Designing a Minibinder for Spx

A cysteine from the redox-sensing CxxC motif sits in a loop at our site on the regulatory protein Spx of Bacillota. Around it lie serines, a glycine, methionines and several lysines and arginines.

Target sequence: MELIGYKKCSTCKNIEKLLDQKGLDYHYREIDKETPSVAELKDLHKRSGLDIQKFFNSSGMVYRELNLKDKLKDMDLEEKYKLLASNGMLIKRPILVSKDQVLVGPQVKKFLLGE

Starting minibinder, 94 residues: GLEAELAAALYDLFNAAGFDAASTAPAPEDFADRDFSPETYRRYIRHIREMRRFMRRAGGMSKKELEDILFSLIAAENDEEFERAYRRFMRRVQ

Here is the predicted structure of the unmutated complex.
């Protein structure tokens, strides 16, 4: 499994603790240092089955600075992938990637606890 | 729940600051994935409500500075970032 996150994010830190407590092996990938490419984002998005809006860190400062609340509705999907790939701080975290599924944001905690 | 209370406190803070909170403040679902403890949610809510109470003393801040502080609260991903934004505001109004 791969956990994509931000080291300063308390939510991401808590997911690391849950994975460790469950004895699950994973690689940690820093969203701001190893930002997913357009090709990777297309694959993650397809495998997640989520609306692309769920991939945006809508509470983030970069999202606000770019006025994306008003602009995203006028972008096509390819433009959204390029935008997310251009700045890892725009990407929703945590993301948990396994062979079978891609989980984004609140899905990650719910999966690890939701039994 | 506490995420809805936090969103409501932020809504009131943005309105008190002179921003259109309906278009500017975060919705409750923006916090649904934040894994804050109940104690952390309650502390943030108390701090935001305190900032609202002192807002009328914020006349010495530019709109840009006030906006940056309020959005830093929304963007905070840990206690240090949240507390820094809170203290930045309180130093200007106390």
């Amino acid at each position: 499994m791969e956990l994509i996150g931000y080291k300063k994010c308390s939510t991401c830190k808590n997911i690391e603790k849950l994975l460790d407590q469950k004895g699950l092996d994973y690689h940690y990938r820093e969203i701001d240092k190893e930002t997913p490419s357009v090709a990777e984002l297309k694959d993650l998005h397809k495998r997640s089955g989520l609306d692309i809006q769920k991939f945006f860190n809508s509470s983030g400062m970069v999202y606000r600075e770019l006025n994306l609340k008003d602009k995203l509705k006028d972008m096509d999907l390819e433009e959204k992938y390029k935008l997310l790939a251009s700045n890892g701080m725009l990407i929703k975290r945590p993301i948990l990637v396994s062979k079978d599924q891609v989980l984004v944001g609140p899905q990650v905690k719910k999966f690890l606890l939701g039994e | 729940g506490l995420e809805a209370e936090l969103a409501a406190a932020l809504y009131d803070l943005f309105n008190a600051a002179g921003f259109d909170a309906a278009s500017t403040a975060p919705a409750p679902e923006d916090f649904a994935d934040r894994d804050f403890s109940p104690e952390t949610y309650r502390r943030y809510i108390r701090h935001i409500r305190e900032m609202r109470r002192f807002m009328r003393r914020a006349g010495g801040m530019s709109k840009k500075e006030l906006e940056d502080i309020l959005f830093s609260l929304i963007a905070a991903e840990n206690d240090e970032e949240f507390e820094r934004a809170y203290r930045r505001f309180m130093r200007r109004v106390q």

Each design mutates the incumbent, our best binder so far. Every structure and verdict here is a model's prediction, and none is a laboratory measurement. Residues belong to the binder unless marked as the target's.

We begin in helix 2 with P28L and D33E. Pro28 has no steady target contact, while Asp33 forms a salt bridge with target Lys92 and rests against target Pro106. Do you expect affinity to go up or down?

Prediction: Down. The model cannot place this binder reliably, so we have no contacts to explain the loss, and we keep the starting design.

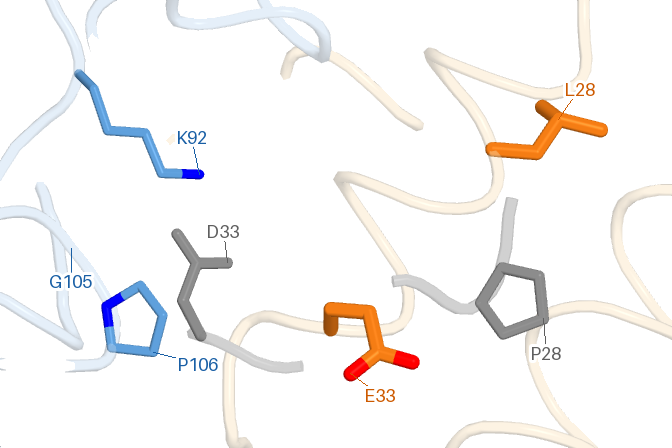
D33E and P28L laid onto the earlier pose near target Lys92 and Pro106, with old side chains gray, new ones orange and target residues blue. Dashes in these pictures mark polar contacts in a single prediction; the text goes by what most predictions agree on, which may be fewer bonds.

Judge D30Y, D33W and N78W. Asp30 grazes target Ser58, Asp33 pairs with target Lys92, and Asn78, in a loop, hydrogen-bonds to the backbone of target Lys8. Does predicted binding drop?

Prediction: Yes, it drops, and no dependable pose emerges. Trading small polar groups, including acids, for bulky rings plausibly suits this basic surface poorly.

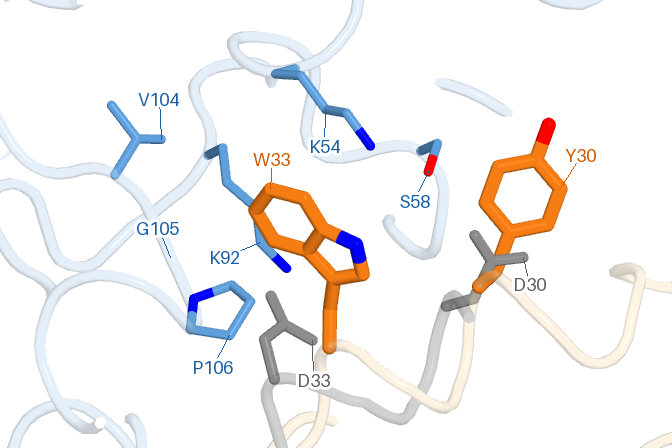
D33W and D30Y near target Lys54, Ser58, Lys92 and Pro106.

A7L in helix 1 and P28L in helix 2 replace residues with no lasting target contact. Is this modelled as a poorer binder than the incumbent?

Prediction: No, a far better one, and it becomes the incumbent. Neither leucine makes steady contact, but the pose shifts: Asp30 settles against target Ser58 and bonds to the backbone of target Ser59, while hydrogen bonds to target Asn14 and Lys69 disappear. The benefit may be indirect, through the binder's own packing or helix shape.

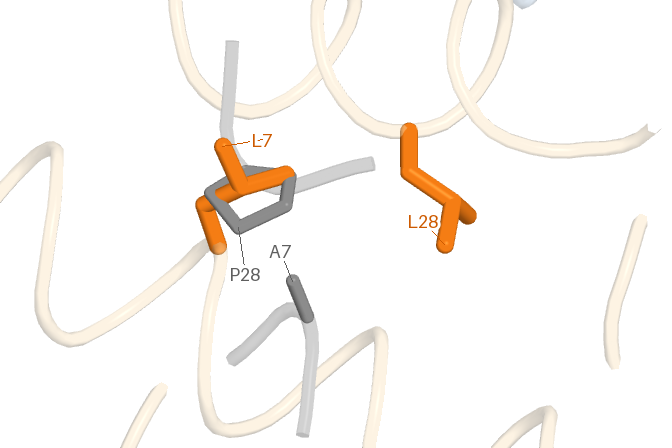
A7L and P28L, with no target residue close enough to draw.

F31A in helix 2 and I74V in helix 4 shrink residues that only brush target Ser59. Which way would you expect affinity to move?

Prediction: Down. Val74 sits against target Ser59, but Ser23 loses target Lys69 and Glu77 loses target Lys8. Perhaps the larger side chains help position the helices.

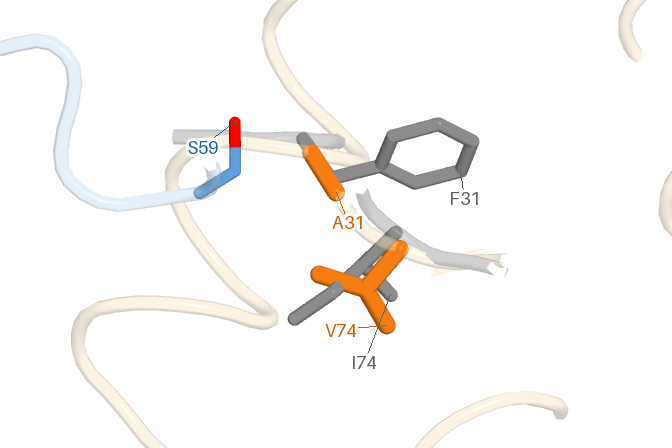
I74V and F31A beside target Ser59.

Weigh F31I with D33S. Phe31 skims target Ser59, and Asp33 leans on target Pro106. Does computed binding drop?

Prediction: Yes, steeply. Ser33 hardly reaches target Pro106, and Arg34 loses its backbone bond to target Thr11. Removing an acid near target lysines may be costly, though F31I could share the blame.

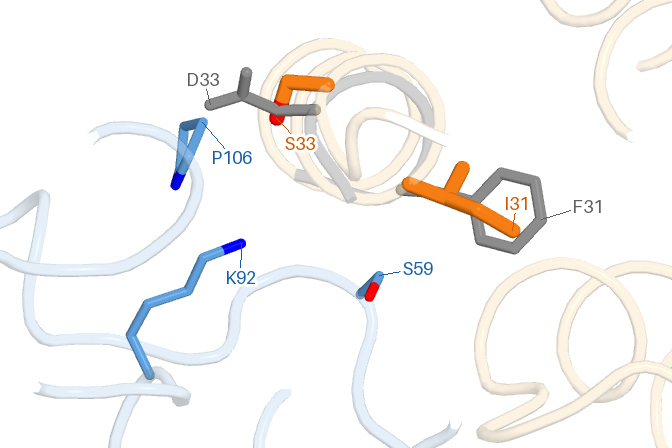
D33S and F31I near target Ser59, Lys92 and Pro106.

Now take F19L, T24I and D33E. Phe19, in a loop, and Thr24, in helix 2, lack steady target contacts, while Asp33 touches target Pro106. Is this predicted to be a poorer binder?

Prediction: No, a better one, and all three mutations are carried forward. Ile24 takes over from Ser23 against target Lys69, and Glu33 forms salt bridges with target Lys54 and Lys92, probably thanks to its longer reach. Recall that D33E with P28L alone lost, so context seems to matter.

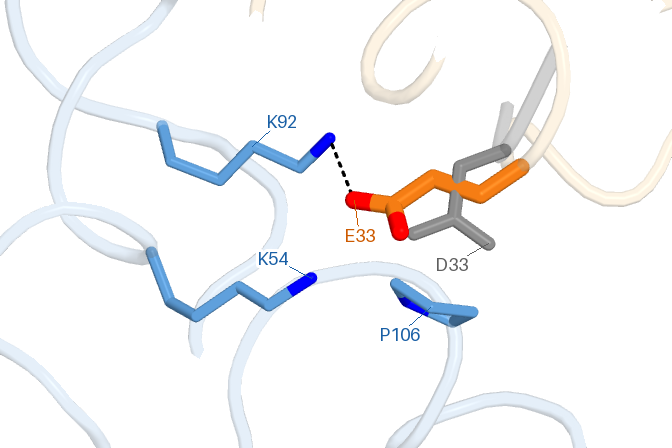
D33E with target Lys54, Lys92 and Pro106.

Consider A27L, F31Q and E77W. Ala27 grazes target Ser58 and Ser59, and Phe31 the latter. Glu77, in a loop, lies against target Tyr6 and Lys8, hydrogen-bonds to target Ser10 and pairs with target Arg93. Does modelled affinity go up or down?

Prediction: Far down, with no trustworthy pose. Tryptophan cannot supply the salt bridge, a likely cause, although the other mutations may contribute.

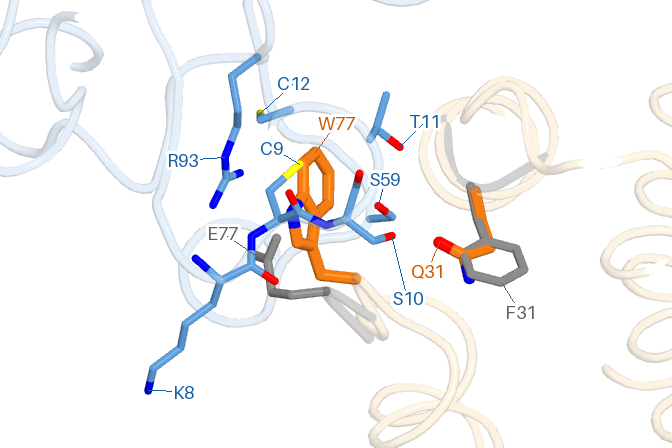
E77W and F31Q laid onto the earlier pose near target Lys8, Ser10, Ser59 and Arg93.

Judge I74V with A75F. Both original residues make backbone hydrogen bonds with target Ser59, and Ala75 nestles against target Gly60 and Met61. Does predicted binding drop?

Prediction: Yes, sharply, and the model finds no convincing placement. A rigid ring may not fit where the two backbones come so close.

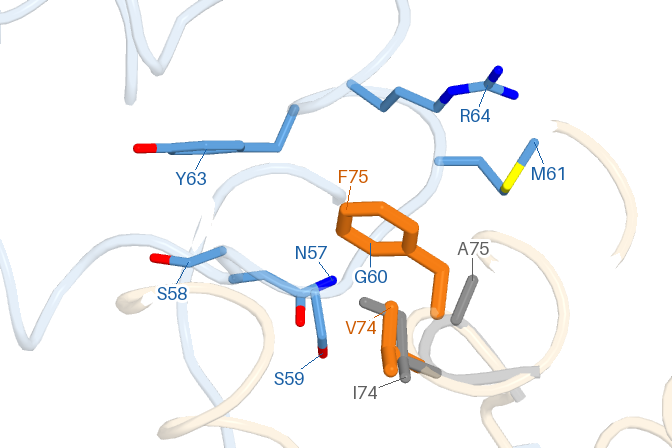
A75F and I74V laid onto the earlier pose near target Ser59, Gly60 and Met61.

F71Y and A75E alter the helix 4 ring lying on target Arg64 and the alanine beside target Gly60. Should we expect a poorer binder?

Prediction: No, a roughly equivalent one, so the incumbent stays. Tyr71 keeps the ring contact. Glu75 gains a salt bridge to target Arg64 as Glu67 loses its own, which may be an even trade.

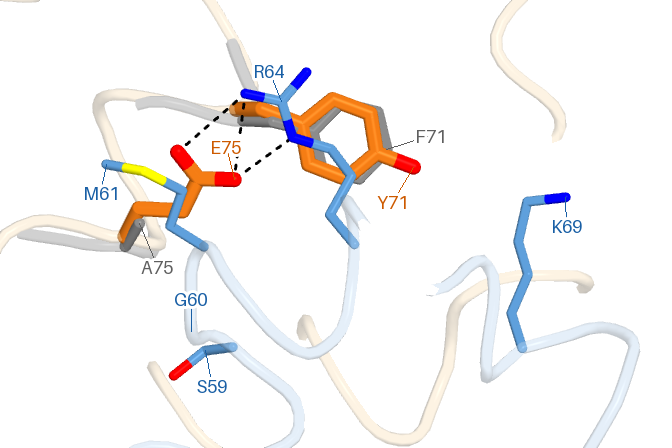
A75E and F71Y near target Gly60, Met61 and Arg64.

Next come D30Y, F31Y and A75L. Asp30 hydrogen-bonds to target Ser59 and pairs with target Lys92, while Phe31 skims that serine and Ala75 bonds to its backbone. Where do you think predicted affinity goes?

Prediction: Neither up nor down, it seems, and the incumbent remains. The binder docks differently, with Tyr30 on target Ser10 and Leu75 on target Thr11, Asn14 and Lys109. The tie therefore says little about what the original pose tolerates.

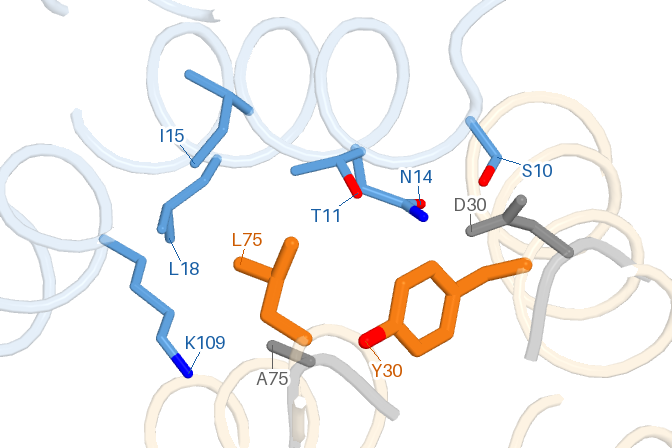
D30Y and A75L, with the old binder laid onto the new pose, near target Ser10, Thr11, Asn14 and Lys109.

Assess P26L with E77N. Pro26, in helix 2, lightly touches target Gln53 and Ser58, and Glu77 pairs with target Arg93. Does computed binding drop?

Prediction: Yes, it drops. Leu26 makes closer contact, but Asn77 offers target Arg93 only a hydrogen bond, and Asp30 loses some packing. The missing charge may outweigh the leucine's gains.

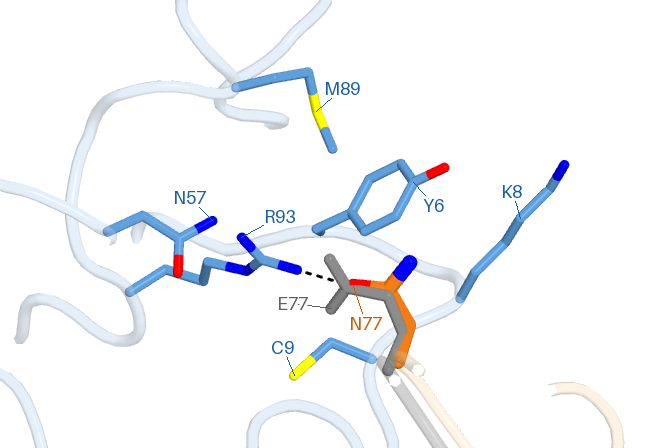
E77N near target Tyr6, Lys8 and Arg93.

D68P and I74N both fall in helix 4, where Asp68 forms a salt bridge with target Arg64 and Ile74 meets target Ser59. Is the modelled binder poorer than the incumbent?

Prediction: Yes, poorer. Pro68 loses the bridge, and Asn74 scarcely reaches the serine. Proline may also distort the helix.

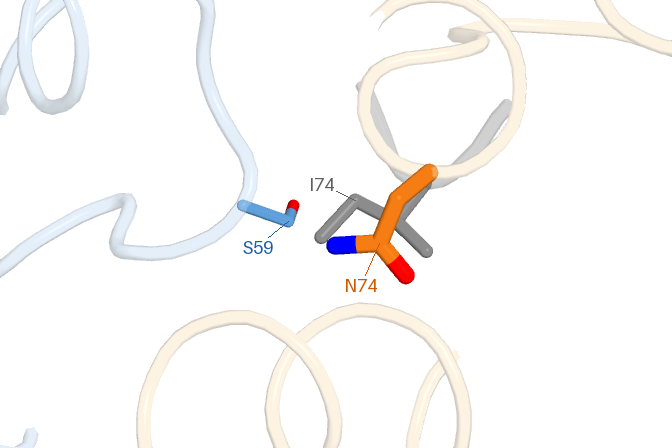
I74N beside target Ser59.

I74Q and E77I replace the isoleucine on target Ser59 and the glutamate on target Arg93. In your opinion, does predicted affinity rise or fall?

Prediction: It falls a long way, leaving no reliable pose. Isoleucine has no charge to offer the arginine, which probably matters, but we cannot separate the two mutations.

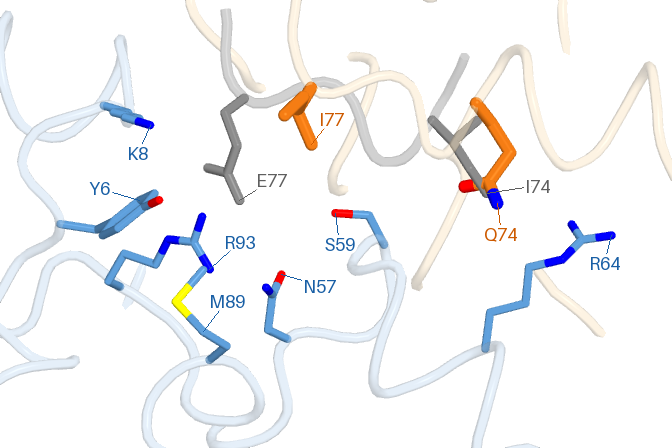
E77I and I74Q near target Tyr6, Ser59 and Arg93.

Judge D30L with E77Y. The original acids pair with target Lys92 and Arg93, respectively. Does modelled binding drop?

Prediction: Yes, heavily, and the binder's placement becomes uncertain. Leaving these neighboring positive charges without those acids is a reasonable explanation.

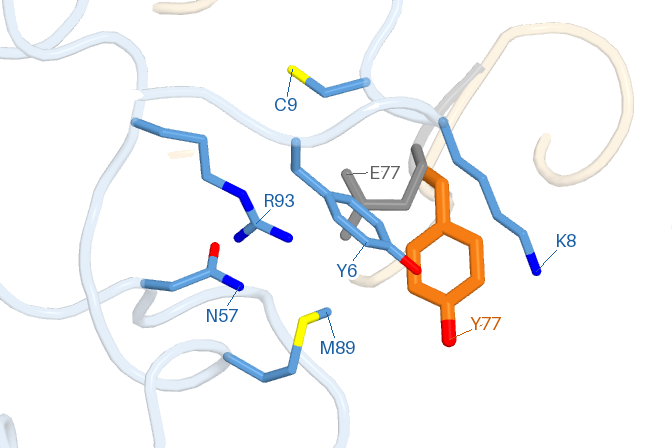
E77Y laid onto the earlier pose near target Tyr6, Lys8 and Arg93.

D35G changes a loop residue resting on target Lys109, and F71H changes the ring on target Arg64. Would you predict a poorer binder?

Prediction: No, about an equal one, and we keep the incumbent. Gly35 makes a backbone hydrogen bond with the lysine, and His71 still lies against the arginine, suggesting that neither original side chain is essential.

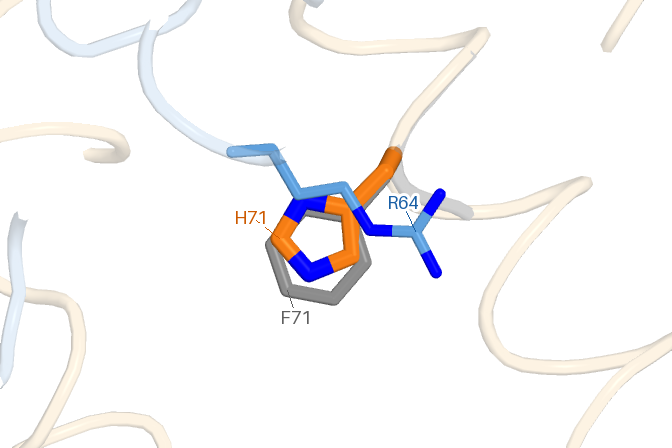
F71H beside target Arg64.

Take A27V, R34F and D35N. Ala27 brushes target Ser58 and Ser59, loop residue Arg34 hydrogen-bonds to target Thr11 and Ser59, and Asp35 touches target Lys109. Is computed affinity pushed up or down?

Prediction: Far down. Val27 sits closer to the serines, but Phe34 lacks the bond to target Ser59, and Glu33 loses its bridge to target Lys92. Extra packing apparently cannot replace these polar links.

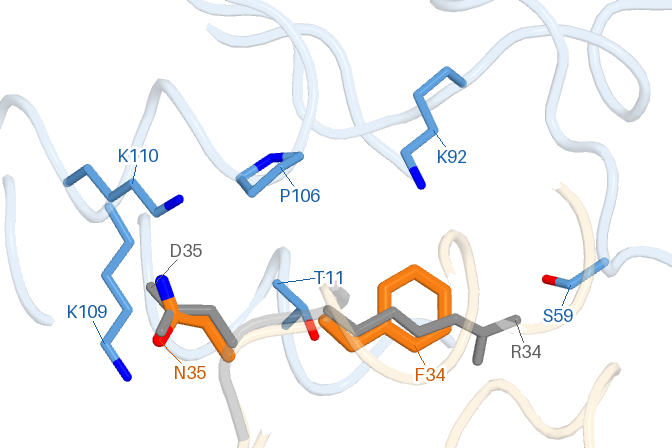
D35N and R34F near target Thr11, Ser59, Lys92 and Lys109.

Weigh F31L, D35P and E77D. Phe31 grazes target Ser59, Asp35 meets target Lys109, and Glu77 engages target Tyr6, Lys8, Ser10 and Arg93. Does predicted binding drop?

Prediction: Yes, greatly. Asp77 keeps the salt bridge but no longer lies against target Lys8, and Arg34 loses its backbone bond to target Thr11. A shorter acid or a stiffer loop may be responsible, though the contacts hardly explain so large a loss.

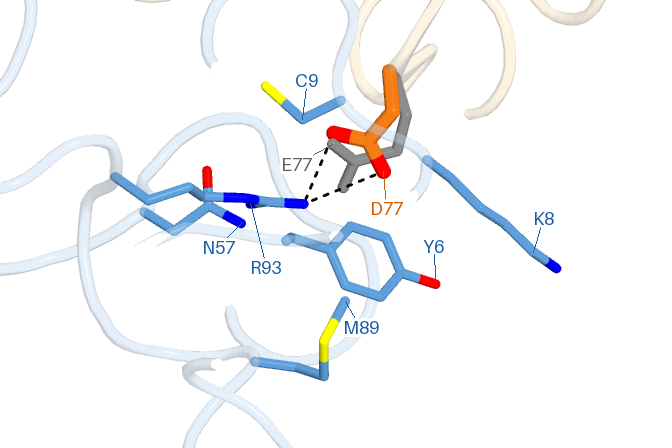
E77D near target Tyr6, Lys8 and Arg93.

The best design overall carries A7L, F19L, T24I, P28L and D33E. Its interface is confidently modelled, and it is predicted to bind far better than the start.

Final sequence: GLEAELLAALYDLFNAAGLDAASIAPALEDFAERDFSPETYRRYIRHIREMRRFMRRAGGMSKKELEDILFSLIAAENDEEFERAYRRFMRRVQ

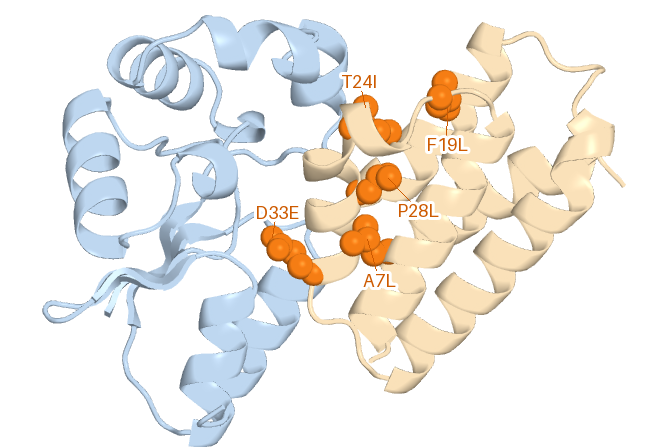
The final complex, with the target pale blue, the binder pale orange and side chains that differ from the start as orange spheres.

What does Spx want from a binder? The predictions favor acids that reach its basic residues: Asp30 for target Lys92, Glu33 for target Lys54 and Lys92, Glu67 and Asp68 for target Arg64, and Glu77 for target Arg93. Every design replacing Glu77 fares worse, even with aspartate, though each also carries other mutations.

Around target Ser59, they favor hydrogen bonds from Asp30 and Arg34 and a close approach by Ile74 and Ala75. They also favor the mutation sets that put isoleucine at position 24, against target Lys69, and leucines at 7 and 28, outside the interface. Position 71 accepts other aromatic rings, 35 accepts glycine, and 75 accepts a flexible glutamate. With the caution that mutations always come in groups here, the predictions argue against a bulky ring at 75, proline at 68, an uncharged residue at 33, and giving up Arg34, Ile74 or Glu77.